# Shaping a minibinder for secondary thiamine-phosphate synthase

The target is secondary thiamine-phosphate synthase enzyme.

Target sequence: MRIVSRLVDLQSTDTLDFIEITDKVQAELTASGIKEGLVNIQSLHTTMAVVVNEAEPLLISDMKKLLEELAPRNREYAHDDFKARTVNLCKAECANGHSHNKALHLPTSVMLNILDGKLQLGTWQRVFAIELDRPRPRKVALQIIGG

Starting binder: SIEEKYQAIARESLDLTLAVWEKHGLPIPKDEGEYLANAKKYMTPEEYARFQEMMAFLEKYEPIV

The predicted pose of the binder on its target:
């Protein structure tokens, strides 16, 4: 039984950028040499989600509309009151309260089976890292457990 | 600690930029590109010098967030 940890670096290009990472995860799995086990795929960011869904362009458009309805970008959020906020300040603060509120509805991580060195996915299942904030460098951690 | 210093400098940079945005009738920037462009365009030389110093520190010690 082995444990292999990897970091995948991503660059998001817009808010609600659905970055398909299936092939990146598979490449890291293949490099690990693990044939049977589990992989946990985990965002290291409060404003990036990890999900499994279908990579169909019209469906992705529908999912973007749903996330916008749940937490609209053009709404006032207390998190964005920069005069009042004193905790967890960052470089170049921009209004991103919508992104945290969208993230509340989505998983931070997914765990998938490994069979014969491959992710066990149904035909339409793809792994997405979803950028909820703005164009940013991002990290997704992989932990691969098996033999 | 570096974390306390990071927060203090982040606070100072936020106060500076909020004052600049208000002085020039600008909204809070939507992204980092707009943020940096407006800082360069609207800050005085003295403001911009301090801004650049603060951004260099914050970039060097930026946590994963």
């Amino acid at each position: 039984m082995r444990i292999v940890s990897r970091l995948v670096d991503l660059q998001s290009t817009d808010t609600l950028d659905f970055i398909e990472i299936t092939d990146k995860v598979q490449a890291e799995l293949t490099a690990s040499g693990i044939k049977e086990g589990l992989v946990n795929i985990q965002s290291l960011h409060t404003t990036m989600a990890v999900v499994v869904n279908e990579a169909e362009p019209l469906l992705i458009s529908d999912m973007k509309k749903l996330l916008e309805e749940l937490a609209p970008r053009n709404r006032e959020y207390a998190h964005d009151d920069f005069k009042a906020r004193t905790v967890n300040l960052c470089k170049a603060e921009c209004a991103n309260g919508h992104s945290h509120n969208k993230a509340l509805h989505l998983p931070t991580s997914v765990m998938l089976n490994i069979l014969d060195g491959k992710l066990q996915l149904g035909t339409w299942q793809r792994v997405f890292a979803i950028e909820l904030d703005r164009p940013r460098p991002r990290k997704v951690a992989l932990q691969i457990i098996g033999g | 600690s570096i974390e306390e210093k990071y927060q203090a400098i982040a606070r100072e940079s936020l106060d500076l930029t909020l004052a600049v945005w208000e002085k020039h009738g600008l909204p809070i920037p939507k992204d980092e590109g707009e943020y940096l462009a407006n800082a360069k365009k609207y800050m005085t030389p003295e403001e911009y010098a301090r801004f650049q110093e603060m951004m260099a520190f914050l970039e060097k010690y930026e946590p994963i967030v």

All structures and binding effects described here are computed, not measured.

## Trial 1

Changing K to Y at binder position 30 gives a predicted gain and is carried forward. In this loop, lysine only grazes the target's R73, C94 and R134. Tyrosine rests against target R73 and A95, and binder I28 also reaches A95. A neutral ring probably suits an arginine neighbor better than another positive charge does.

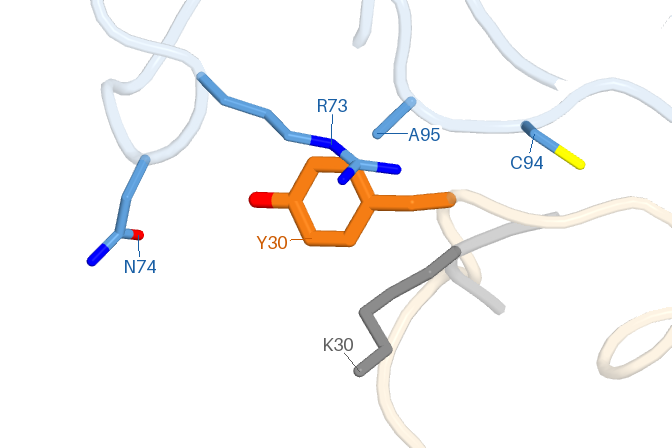
K to Y at position 30 near target R73, C94 and A95, with the old side chain gray, the new one orange and target residues blue. Only one of the repeated predictions is pictured each time, with dashes for its possible hydrogen bonds; the text goes by what most predictions agree on, which may be fewer bonds.

## Trial 2

With L to V at position 14, predicted binding is improved, and valine stays. This first-helix residue keeps its contacts with target F82 and E93 but gives up L89. Binder Q7 loses some packing, while binder Y6, L18 and E59 pick up target C90, K83 and K91, respectively. The smaller side chain may let the helix settle differently.

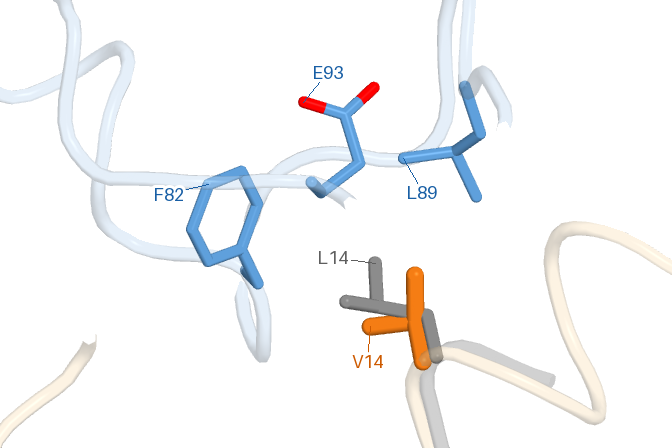
L to V at position 14, with target F82, L89 and E93.

## Trial 3

E to W at position 32, in the second helix, brings a predicted loss, so the parent sequence stands. Tryptophan lies against target K91 and A92, but the salt bridges to K91 from binder E32 and E59 disappear. Here, packing apparently fails to compensate for the charge pairing.

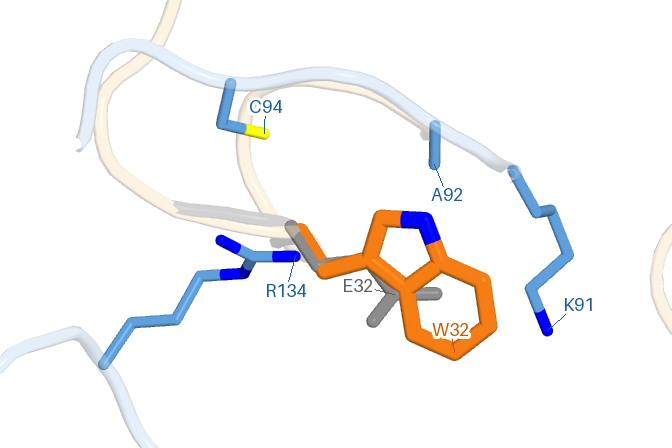
E to W at position 32, with target K91, A92 and R134.

## Trial 4

Together, P to M at position 29 and Y to R at position 35 cause a large predicted loss and are dropped. Loop residue 29 keeps its backbone hydrogen bond to target A95. In the second helix, arginine retains target C94 but loses the tyrosine's contact with A92, and binder E22's salt bridge to target K83 also breaks. Losing either proline's rigidity or the aromatic ring could be responsible.

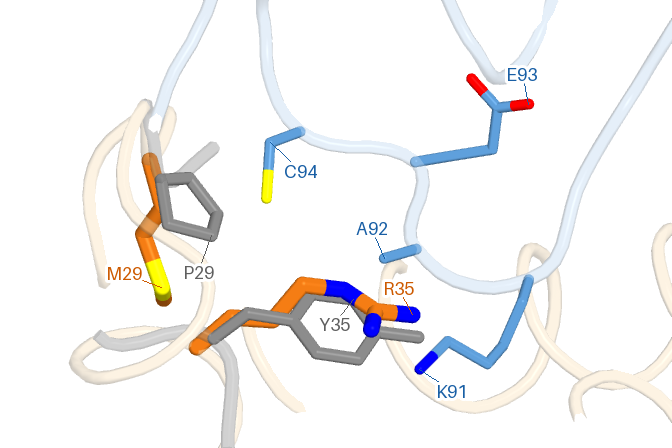
Y to R at position 35 and P to M at position 29, with target A92 and C94.

## Trial 5

Predicted binding is reduced by E to K at position 62, and glutamate remains. In the binder's tail, glutamate lightly touches target K91, whereas lysine finds no stable partner. Binder Y6, I64 and V65 lose contacts too. Repulsion from K91 may displace the tail.

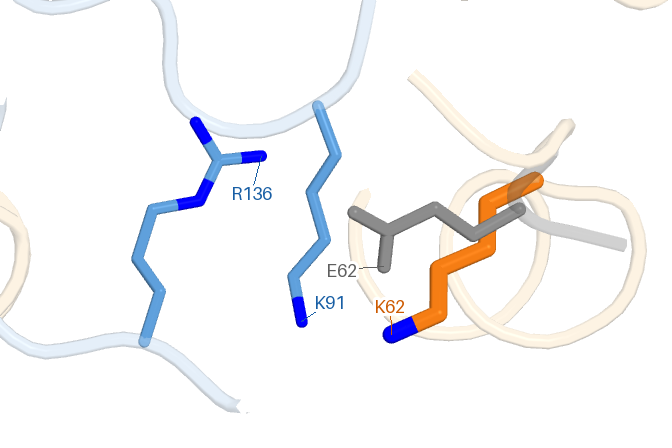
E to K at position 62, with target K91 and R136.

## Trial 6

L to I at position 18 and L to Y at position 36 yield a predicted gain, and both enter the parent sequence. In the first helix, isoleucine meets target F82 and K83, as leucine did. In the second, tyrosine reaches target A92, where leucine had no lasting contact. The added packing is a plausible cause, but neither change is tested alone.

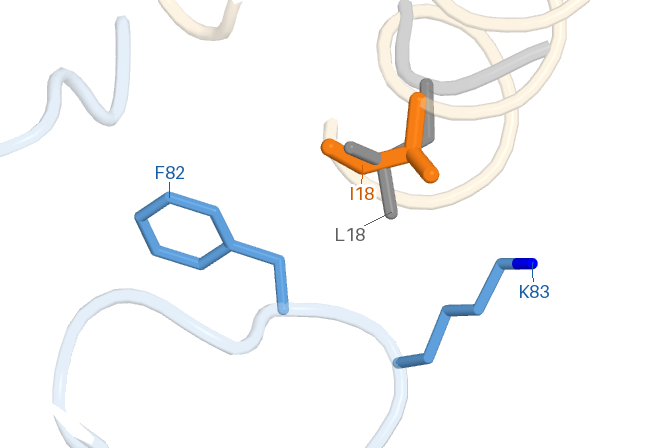
L to I at position 18, with target F82 and K83.

## Trial 7

V to D at position 65, the binder's last residue, produces a predicted loss and is discarded. Valine sits against target C90 and hydrogen-bonds through its backbone to H45. Aspartate merely brushes target L44, and binder I64 leaves target K139. A nonpolar side chain seems to help anchor the tail.

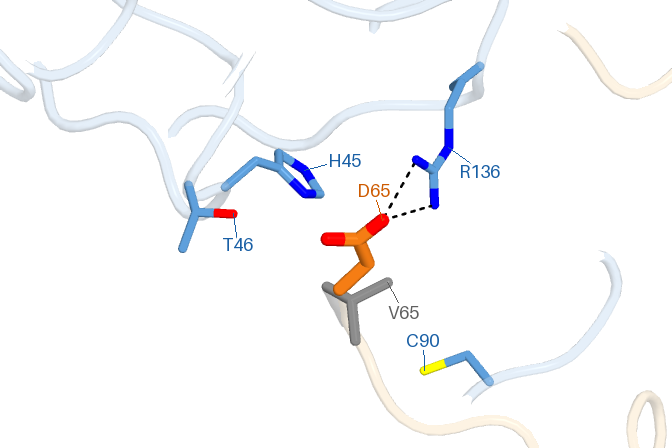
V to D at position 65, with target H45 and C90.

## Trial 8

After R to Y at position 11, predicted binding is essentially unchanged, so arginine stays. Both first-helix side chains lie against target L89, and tyrosine adds T86. Arginine's long hydrocarbon stem and tyrosine's ring may serve equally well over leucine.

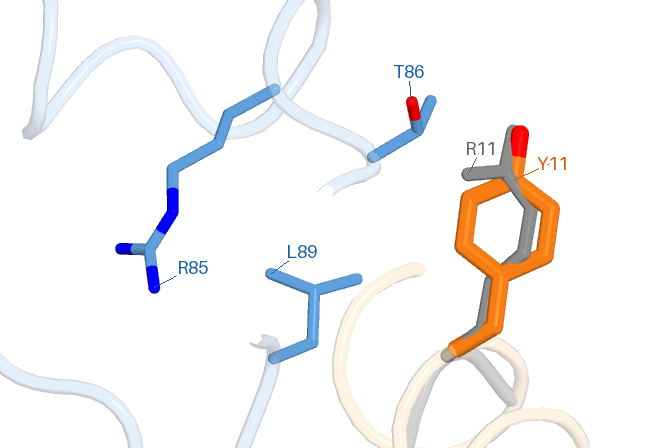
R to Y at position 11, with target T86 and L89.

## Trial 9

The combination of D to Y at position 31, E to W at position 32 and Y to H at position 42 gives a predicted gain, and all three are kept. In the loop, aspartate scarcely meets the target, whereas Y31 hydrogen-bonds to target D14 and R73 and packs against D14 and P135. W32 gives up a salt bridge, by now with target R134, but bonds to the A92 backbone and lies against A92, R134 and R136. Binder Y30 gains target H98, while second-helix position 42 makes no stable contact before or after.

W32 alone gave a predicted loss in trial 3, so its value may depend on its neighbors, or the other changes may outweigh its cost.

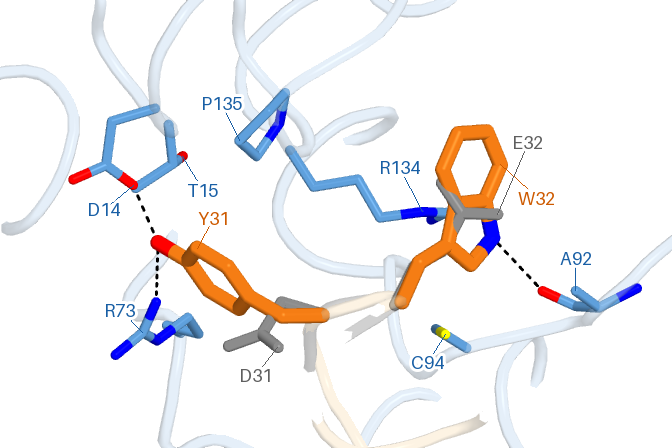
E to W at position 32 and D to Y at position 31, with target D14, R73, A92, R134 and P135.

## Trial 10

Y to F at position 31 leaves predicted binding about unchanged, and tyrosine is retained. The hydrogen bonds to target D14 and R73 vanish, but phenylalanine nestles against T15, R134 and P135, and binder Y30 and V65 form new backbone hydrogen bonds. The hydroxyl therefore appears dispensable.

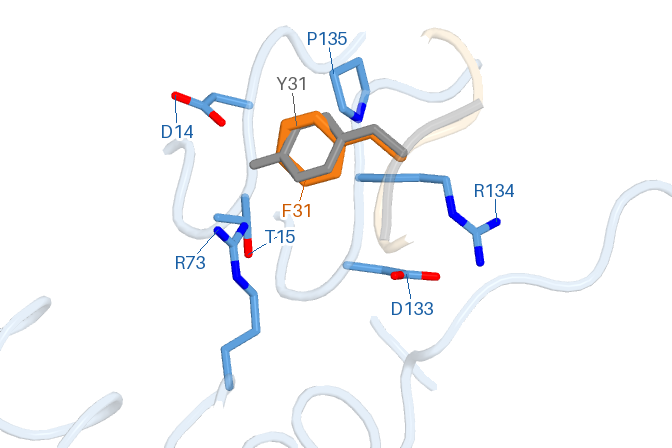
Y to F at position 31, with target D14, T15, R73, R134 and P135.

## Trial 11

Pairing R to Q at position 11 with E to V at position 62 leads to a predicted loss, and neither is adopted. Glutamine still touches target L89 but lacks arginine's hydrogen bonds to the F82 and R85 backbone. Valine cannot make glutamate's salt bridge to target K91, and other tail contacts are lost. Trials 5 and 8 make position 62 the likelier cause, without proving it.

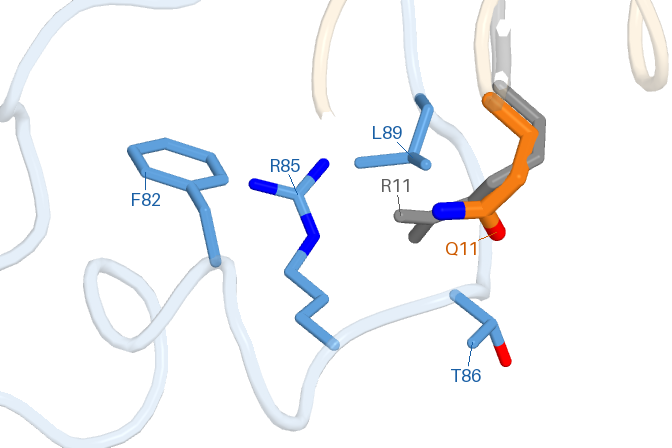
R to Q at position 11, with target F82, R85 and L89.

## Trial 12

With I to A at position 64 and V to T at position 65, predicted binding is reduced, so the parent sequence stands. Position 64 lets go of target K139, position 65 loses H45 and C90, and binder E62 no longer pairs with target K91. The smaller, more polar tail probably offers too little nonpolar surface.

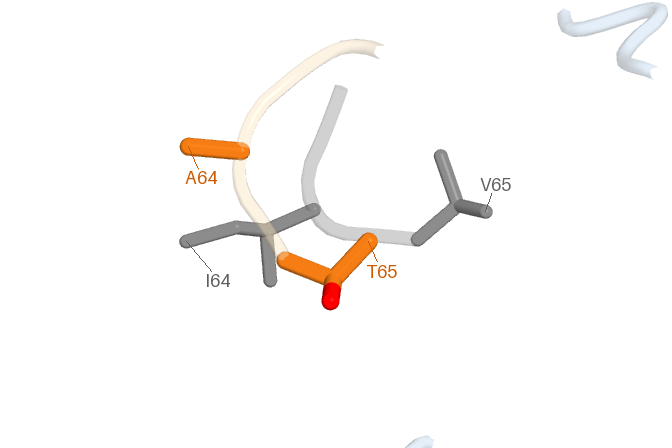
V to T at position 65 and I to A at position 64, with the old binder overlaid on the new pose and no target residue near enough to draw.

## Trial 13

A predicted loss follows Y to Q at position 31, and the change is rejected. Glutamine abandons the tyrosine's partners and only skims target C94 and A95. The loop's contacts shift, with binder I28 losing target F82 and C94. Since phenylalanine is tolerated here, the ring seems to matter more than hydrogen bonding.

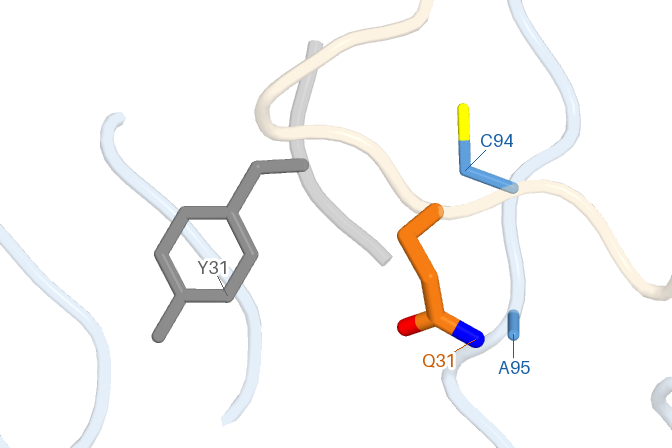
Y to Q at position 31, with target C94 and A95 and the old binder overlaid on the new pose.

## Trial 14

E to G at position 22 and Y to I at position 30 result in a predicted loss and are not kept. Glycine removes the first helix's salt bridge to target K83. Isoleucine still touches target R73, but loses the bond to its backbone and the packing with A95 and H98. Either change could explain the result.

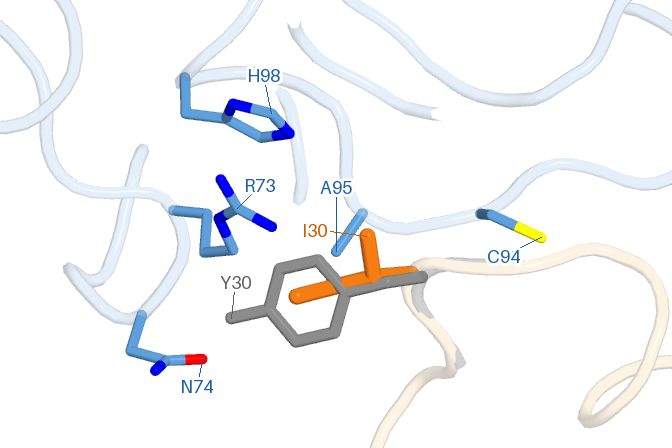
Y to I at position 30, with target R73, A95 and H98.

## Trial 15

Predicted binding is greatly reduced by I to N at position 18, so isoleucine stays. Asparagine hardly reaches target F82 and K83, and binder V14 and I28 lose packing as well. A polar amide likely disrupts the hydrophobic cluster around F82.

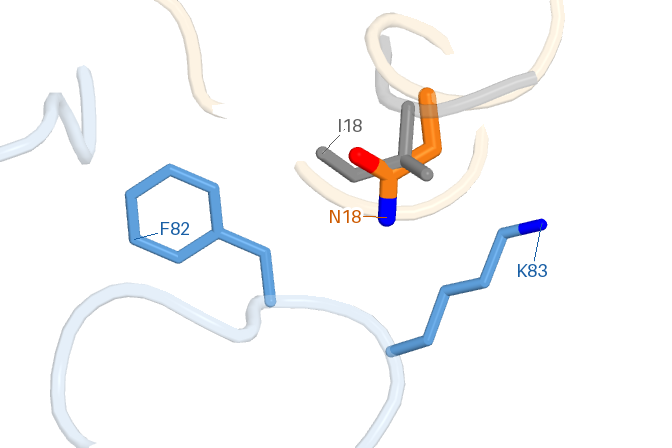
I to N at position 18, with target F82 and K83.

## Trial 16

Y to F at position 35 and L to V at position 58 bring a large predicted loss and are set aside. In the parent sequence, Y35 rests on target A92 and C94, and third-helix L58 on target K91. The variant cannot be placed reliably on the target, so its contacts offer no explanation, and the two effects cannot be separated.

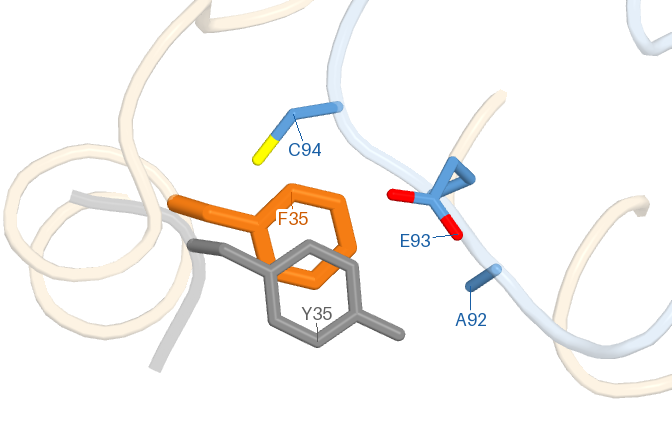
Y to F at position 35, with target A92, E93 and C94.

## What this target wants

The best design comes from trial 9. It shows a large predicted gain over the start, and its interface is modelled with confidence.

Final binder: SIEEKYQAIARESVDLTIAVWEKHGLPIPYYWGEYYANAKKHMTPEEYARFQEMMAFLEKYEPIV

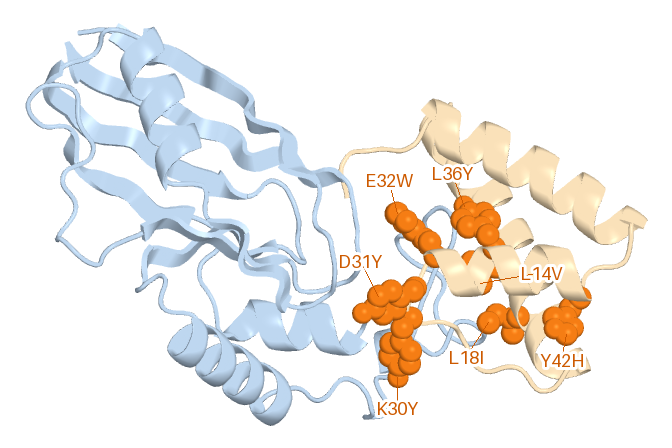
The final complex, with the target pale blue, the binder pale orange and side chains that differ from the start as orange spheres.

The predictions favor nonpolar packing around target F82 and L89, supplied by a compact valine at binder position 14, isoleucine or leucine at 18, and I28. Position 11 accepts arginine or tyrosine. They also favor rings in the binder's central loop: tyrosine at 30, against target R73 and A95, and tyrosine or phenylalanine at 31, against P135.

Binder W32, Y35 and Y36 cover target A92, although the evidence for them comes from combined changes. The same caution applies to keeping binder P29, L58 against target K91, and E22 opposite target K83. In the tail, the predictions favor glutamate at 62 facing target K91, followed by hydrophobic residues at 64 and 65.

They disfavor asparagine at binder position 18, glutamine at 31, a positive charge at 62 and a charged or more polar tip on the tail. Both paired changes that replace Y35 give large predicted losses, so that tyrosine is best left in place.